# A helical minibinder against an antibiotic biosynthesis monooxygenase

The starting design is a 69-residue minibinder that lays two helices against an antibiotic biosynthesis monooxygenase from Alphaproteobacteria.

Target: MSKHALFLHHRTKPGARDAVQQVWQKHMQPAIEANEGHEVYVYSFGIGPDTICAFQVYGSAEDANAFLKIPAYLAYELEVAPLLDGPPHVEVLRPQWIKGKSFAQPGPVKL

Starting binder: QRRRRSSRRERREEEYQRMWRELQEVARKIVRLMREAEGGGGPSPEEEEKLRELLAMFRRMLFELRAFQ

On the binder's first helix, Tyr16, Gln17 and Trp20 meet the target loop around Pro87, while Gln24, Ala27, Arg28 and Ile30 follow the target helix from Pro82 back to Leu78. On the second, Phe58, Arg59, Leu62 and Arg66 cover a target patch including Leu68, Tyr73, Leu74 and Glu77. The binder's last residue, Gln69, reaches target Val90.

All structures and outcomes here come from prediction, not from measured affinities. Each mutant is built on the running best and compared with it, and every substitution is in the binder.

## The Pro87 loop and the helix before it

The first mutant changes tryptophan 20 to phenylalanine and arginine 66 to glutamine. Trp20 lies against target Ala81, Leu84, Gly86, Pro87 and Pro88, and Arg66 against target Leu68. Predicted binding is greatly improved, and this becomes the running best. Phe20 keeps target Leu84, Gly86 and Pro87, Gln66 hydrogen-bonds to target Tyr73, and binder Glu13 now rests on target His89 and hydrogen-bonds to it. The smaller ring may seat the helix better, though either substitution could be responsible.

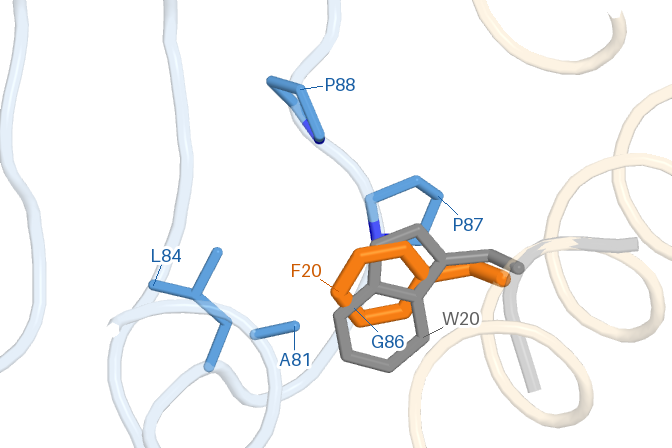
Tryptophan 20 to phenylalanine beside target Leu84, Gly86 and Pro87, with the old side chain gray, the new one orange and target residues blue. Dashes in these pictures mark polar contacts in a single prediction; only those that persist from model to model count as bonds in the text.

Next come glutamine 1 to asparagine and glutamine 24 to threonine. Gln1 has no lasting target contact, while Gln24 touches target Ala81 and hydrogen-bonds to the backbone of target Ala81 and Leu84. The pair destabilizes the modelled complex. Thr24 touches target Ala81 and Pro82 without those bonds, probably being too short to make them. Binder Glu13 also stops packing against target His89.

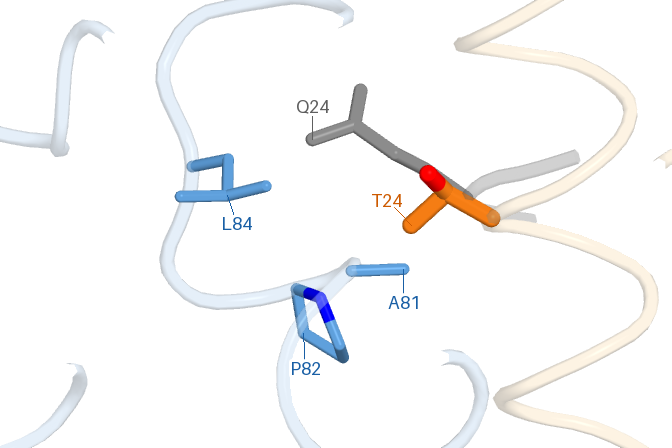
Glutamine 24 to threonine near target Ala81, Pro82 and Leu84.

Now take alanine 27 to isoleucine, methionine 34 to glutamine and arginine 59 to threonine. The old residues respectively sit against target Pro82, graze Leu78 and rest on Leu74. The running best is predicted to remain by far the better binder. The mutant has no reliable placement, so its contacts cannot be read. Isoleucine may be too bulky where alanine fits against the proline.

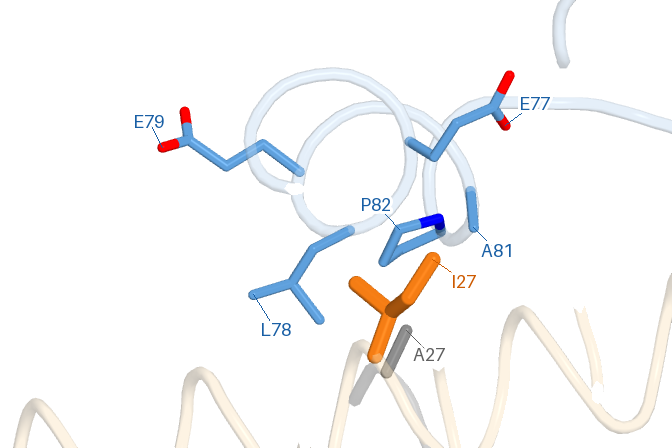
Alanine 27 to isoleucine, overlaid on the earlier pose near target Leu78 and Pro82.

Glutamine 24 to threonine returns with glutamate 38 to alanine. Gln24 supplies the bonds to the target backbone, and Glu38 has no regular partner on the target. Together they sharply lower predicted affinity, leaving the pose uncertain. The known contacts don't explain why the drop exceeds that of the previous threonine mutant.

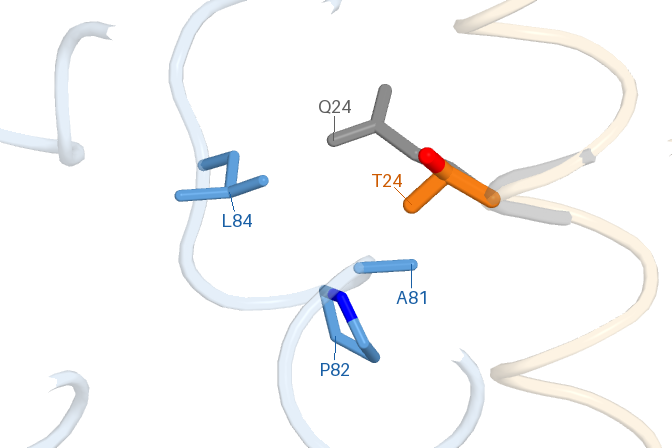
Glutamine 24 to threonine, overlaid near target Ala81 and Leu84.

Phenylalanine 20 to methionine and glutamine 24 to methionine alter both the ring on the target's Pro87 loop and the amide bonded to its backbone. The calculations strongly disfavor this complex and settle on no pose. Flexible methionines offer neither a flat ring nor an amide, which may account for it.

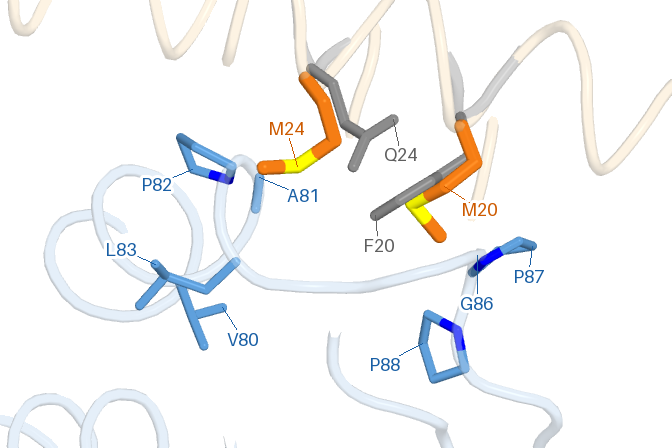
Phenylalanine 20 to methionine and glutamine 24 to methionine, overlaid near target Ala81, Pro82 and Pro87.

## Both helices, from target Leu74 to Val90

This mutant combines isoleucine 30 to valine, leucine 55 to glutamine and leucine 62 to proline. Ile30 touches target Leu78, Leu55 brushes it, and Leu62 lies on target Glu77. Predicted binding is badly impaired, with no dependable docking. Proline likely disrupts the second helix, and the other substitutions thin the nonpolar cover over target Leu78.

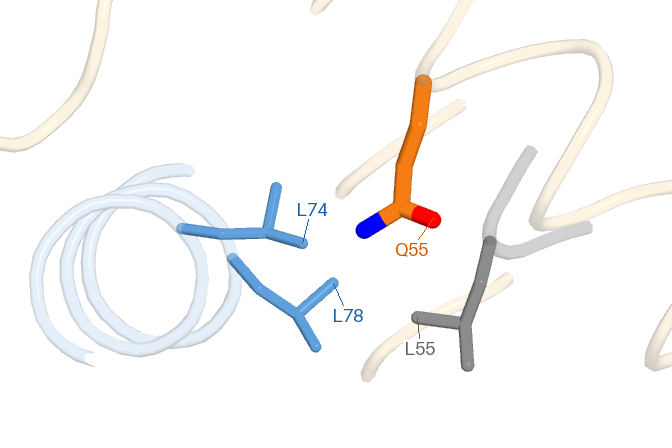
Leucine 55 to glutamine, overlaid near target Leu74 and Leu78.

Consider tyrosine 16 to methionine, phenylalanine 20 to lysine and valine 31 to isoleucine. Both rings touch target Pro87, Tyr16 hydrogen-bonds to the backbone of target Pro88, and Val31 just reaches target Leu78. The modelled complex is heavily destabilized and its arrangement unclear. Aromatic rings pack well on proline, so losing both while adding a charge is a plausible cause.

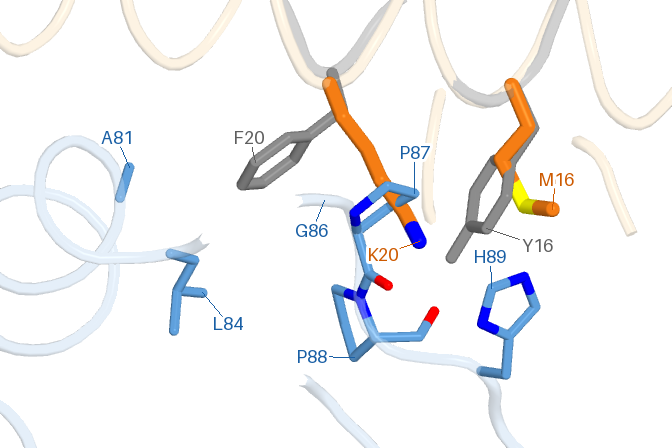
Phenylalanine 20 to lysine and tyrosine 16 to methionine, overlaid near target Pro87 and Pro88.

Then come phenylalanine 20 to leucine, phenylalanine 63 to alanine and glutamine 69 to arginine. Phe20 covers the target loop, Phe63 has no steady contact, and Gln69 meets target Val90. The running best stays far ahead in predicted binding. No trustworthy pose emerges, but leucine may match the loop less well than a flat ring.

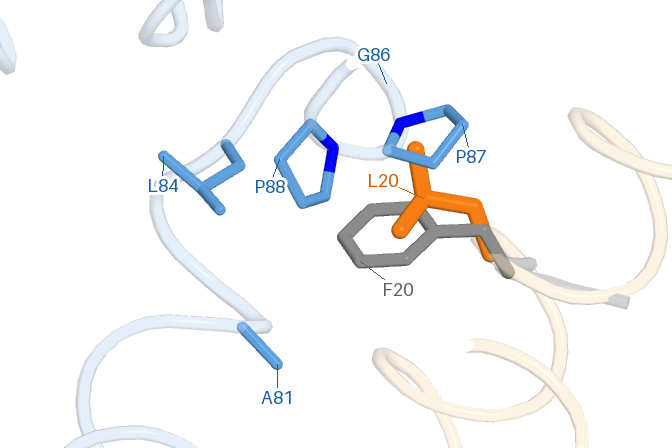
Phenylalanine 20 to leucine, overlaid near target Leu84 and Pro87.

Alanine 27 to asparagine and glutamine 69 to arginine change the contacts with target Pro82 and Val90, respectively. Expected affinity falls steeply, and the binder finds no definite position. As with isoleucine, position 27 may lack room, although arginine could contribute.

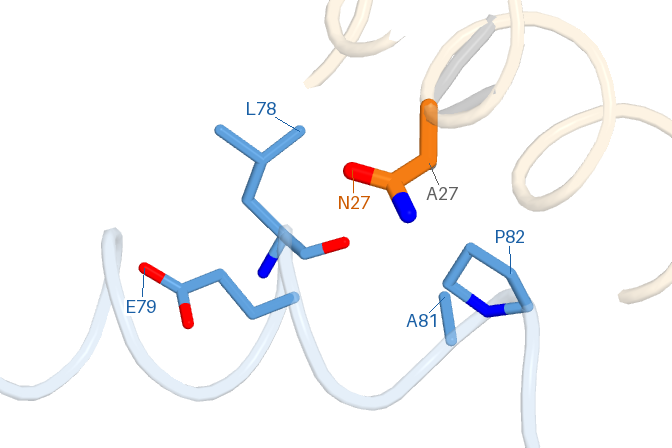
Alanine 27 to asparagine, overlaid near target Ala81 and Pro82.

With glutamate 13 to lysine and phenylalanine 58 to methionine, the affected residues are the partner of target His89 and the ring spanning target Leu74, Glu77 and Leu78. Complex formation is strongly disfavored in the prediction, and no pose is convincing. Lysine cannot accept a hydrogen bond as glutamate can, and methionine may cover the leucines less fully.

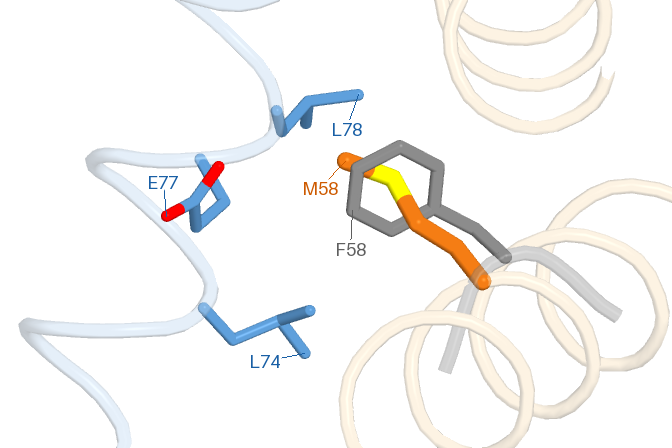
Phenylalanine 58 to methionine near target Leu74, Glu77 and Leu78.

Next are arginine 28 to lysine and leucine 62 to tyrosine. Arg28 touches target Pro82, near the similarly charged target Lys13, and Leu62 touches target Glu77. Predicted binding is much weaker. Lys28 keeps the same neighbors and Tyr62 adds target Tyr73 and Leu74, but binder Glu13 loses target His89 and binder Gln66 loses its bond to target Tyr73. The larger ring may shift the binder, gaining local contact at a cost elsewhere.

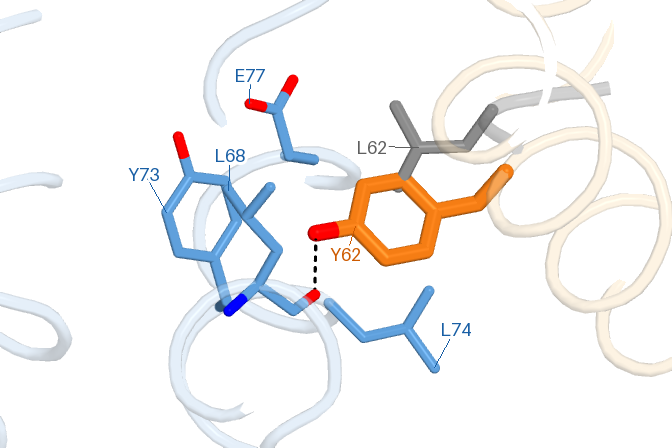
Leucine 62 to tyrosine near target Tyr73, Leu74 and Glu77.

## The first helix along target Leu78 to Pro88

Glutamine 17 to aspartate and phenylalanine 20 to leucine both replace residues resting on target Pro87. They greatly destabilize the computed complex, whose geometry is unresolved. A short, charged aspartate probably suits the proline poorly, and the ring at 20 is gone again.

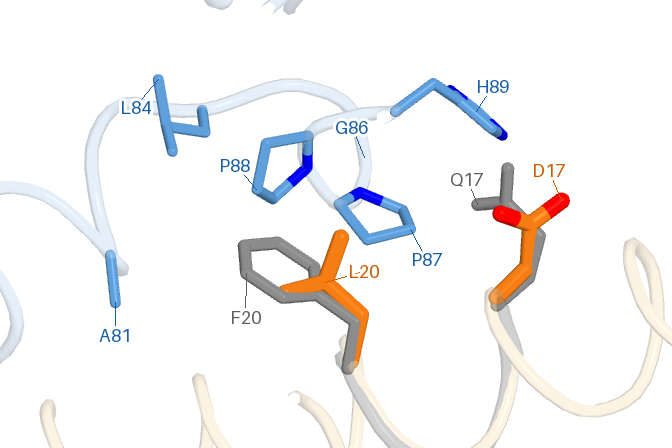
Phenylalanine 20 to leucine and glutamine 17 to aspartate, overlaid near target Gly86 and Pro87.

Here the substitutions are serine 6 to alanine, glutamine 24 to threonine and valine 31 to leucine. Ser6 has no steady contact, Gln24 bonds to the target backbone, and Val31 skims target Leu78. This mutant is predicted to outperform the running best and takes its place.

Leu31 reaches target Leu78, Glu79 and Pro82, Thr24 touches target Ala81 and Pro82, and Phe20 gains target Ala81. The backbone bonds from position 24 go, as does the packing of Glu13 on target His89, though their hydrogen bond stays. Since both earlier Thr24 mutants fared worse, leucine's longer nonpolar reach is the likeliest source of the gain, but no mutant tests it alone.

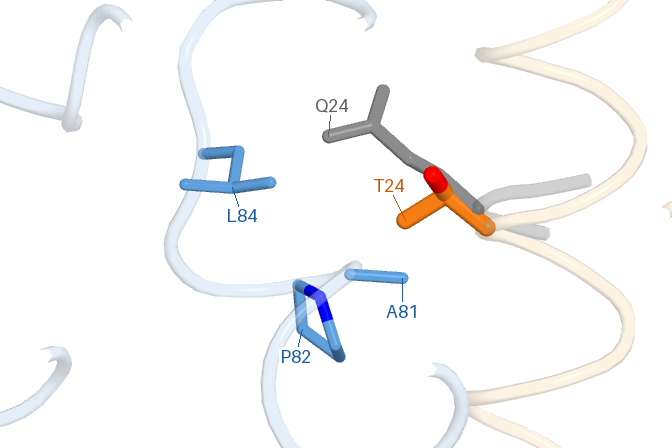
Glutamine 24 to threonine beside target Ala81, Pro82 and Leu84.

Now try tyrosine 16 to phenylalanine, glutamine 17 to phenylalanine and arginine 59 to lysine. Tyr16 and Gln17 touch target Pro87, and Arg59 touches target Leu74. Predicted affinity drops a long way, with no credible pose. Phe16 lacks the hydroxyl for bonding to the target's Pro88 backbone, and Phe17 may crowd the loop.

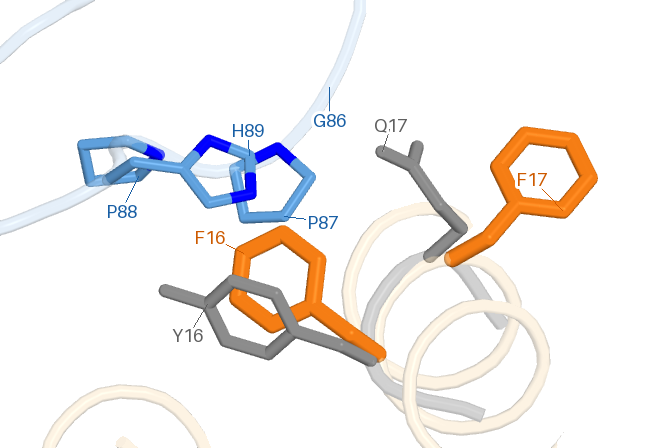
Glutamine 17 to phenylalanine and tyrosine 16 to phenylalanine, overlaid near target Pro87 and Pro88.

## Hydrogen bonds and nonpolar patches across the site

Tyrosine 16 to isoleucine, arginine 28 to tyrosine and glutamine 66 to phenylalanine replace partners of target Pro87 and Pro88, Pro82, and Tyr73, respectively. The calculations weigh heavily against this complex and cannot place the binder firmly. Neither Ile16 nor Phe66 has a hydrogen-bonding side chain, which may outweigh any relief from removing the charge near target Lys13.

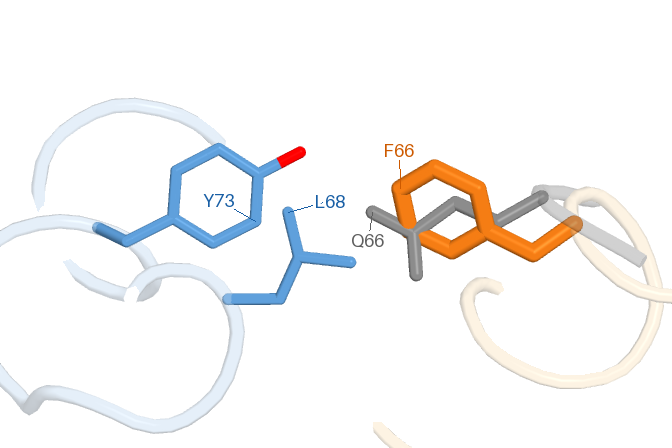
Glutamine 66 to phenylalanine, overlaid near target Leu68 and Tyr73.

Another mutant carries phenylalanine 20 to leucine, leucine 31 to lysine and leucine 33 to isoleucine. Phe20 spans target Ala81 and the loop, Leu31 covers target Leu78, Glu79 and Pro82, and Leu33 has no consistent contact. Predicted binding suffers severely, and the pose is indeterminate. Lysine might seem to suit target Glu79, but the surrounding patch is largely nonpolar, and Leu20 has appeared only in much weaker predictions.

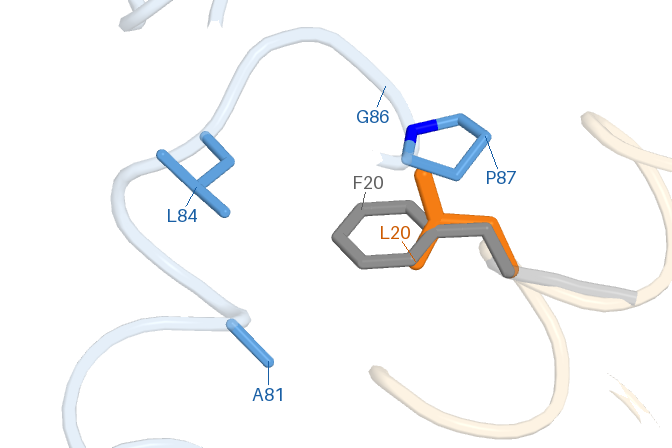
Phenylalanine 20 to leucine, overlaid near target Ala81, Leu84 and Pro87.

Phenylalanine 58 to glutamine and glutamine 69 to threonine alter the contacts with the target's Leu74–Leu78 patch and Val90. The modelled complex is far less stable, with no clear binding mode. A polar amide is probably a poor replacement for a ring lying across leucines.

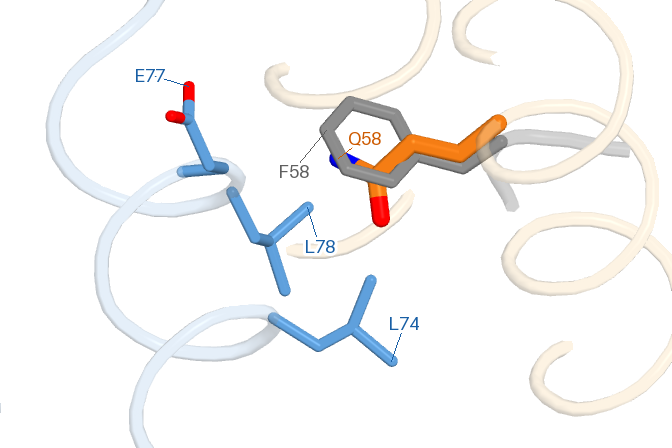
Phenylalanine 58 to glutamine, overlaid near target Leu74 and Leu78.

Take tyrosine 16 to glutamate, leucine 31 to proline and leucine 65 to valine. Tyr16 holds the target loop, Leu31 lies between target Leu78 and Pro82, and Leu65 makes no lasting contact. The running best remains much the stronger predicted binder. The mutant's placement is uncertain, but proline likely bends the first helix, and glutamate offers no ring to target Pro87.

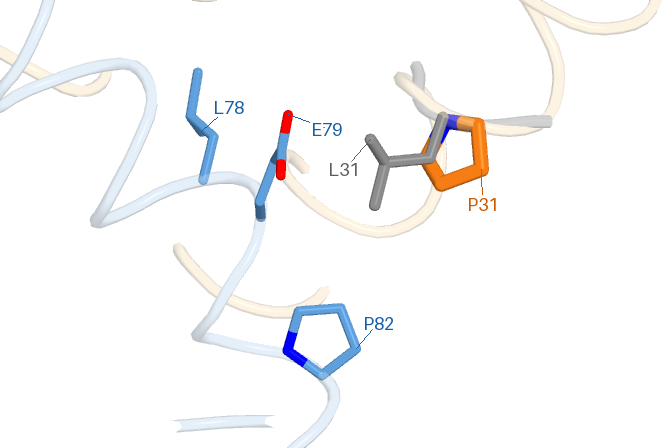
Leucine 31 to proline near target Leu78, Glu79 and Pro82.

Tyrosine 16 to isoleucine and phenylalanine 20 to valine exchange both rings on target Pro87. Computed affinity is far lower, and no firm pose results. These branched side chains probably cannot reproduce the flat packing, and neither can hydrogen-bond to the loop.

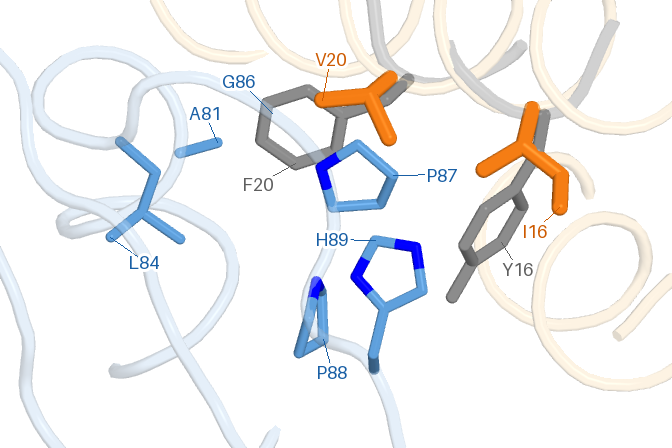
Phenylalanine 20 to valine and tyrosine 16 to isoleucine, overlaid near target Pro87 and Pro88.

## The whole interface

The best design carries Ala6, Phe20, Thr24, Leu31 and Gln66. It has a confidently modelled interface and is predicted to bind far better than the start.

Final binder: QRRRRASRRERREEEYQRMFRELTEVARKILRLMREAEGGGGPSPEEEEKLRELLAMFRRMLFELQAFQ

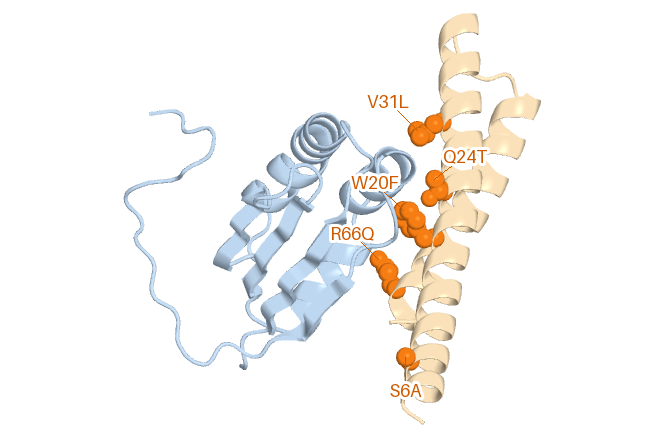
The final complex, with the target pale blue, the binder pale orange and side chains that differ from the start as orange spheres.

The predictions favor aromatic rings on the target's Pro87 loop: phenylalanine at binder position 20, and tyrosine at 16, which also bonds to the backbone of target Pro88. Along the target helix they favor nonpolar cover from binder Ile30, Leu31 and Phe58, a small residue at 27 and a moderate one, leucine, at 62. At the edges, binder Glu13 and Gln66 supply hydrogen bonds to target His89 and Tyr73. Threonine at 24 appears in a gain only alongside Leu31 and Ala6.

They disfavor replacing those rings with non-aromatic side chains, putting charge on the nonpolar patches, enlarging positions 27 or 62, and placing proline in either helix. Because the substitutions always came in groups, each preference for a single position remains an inference.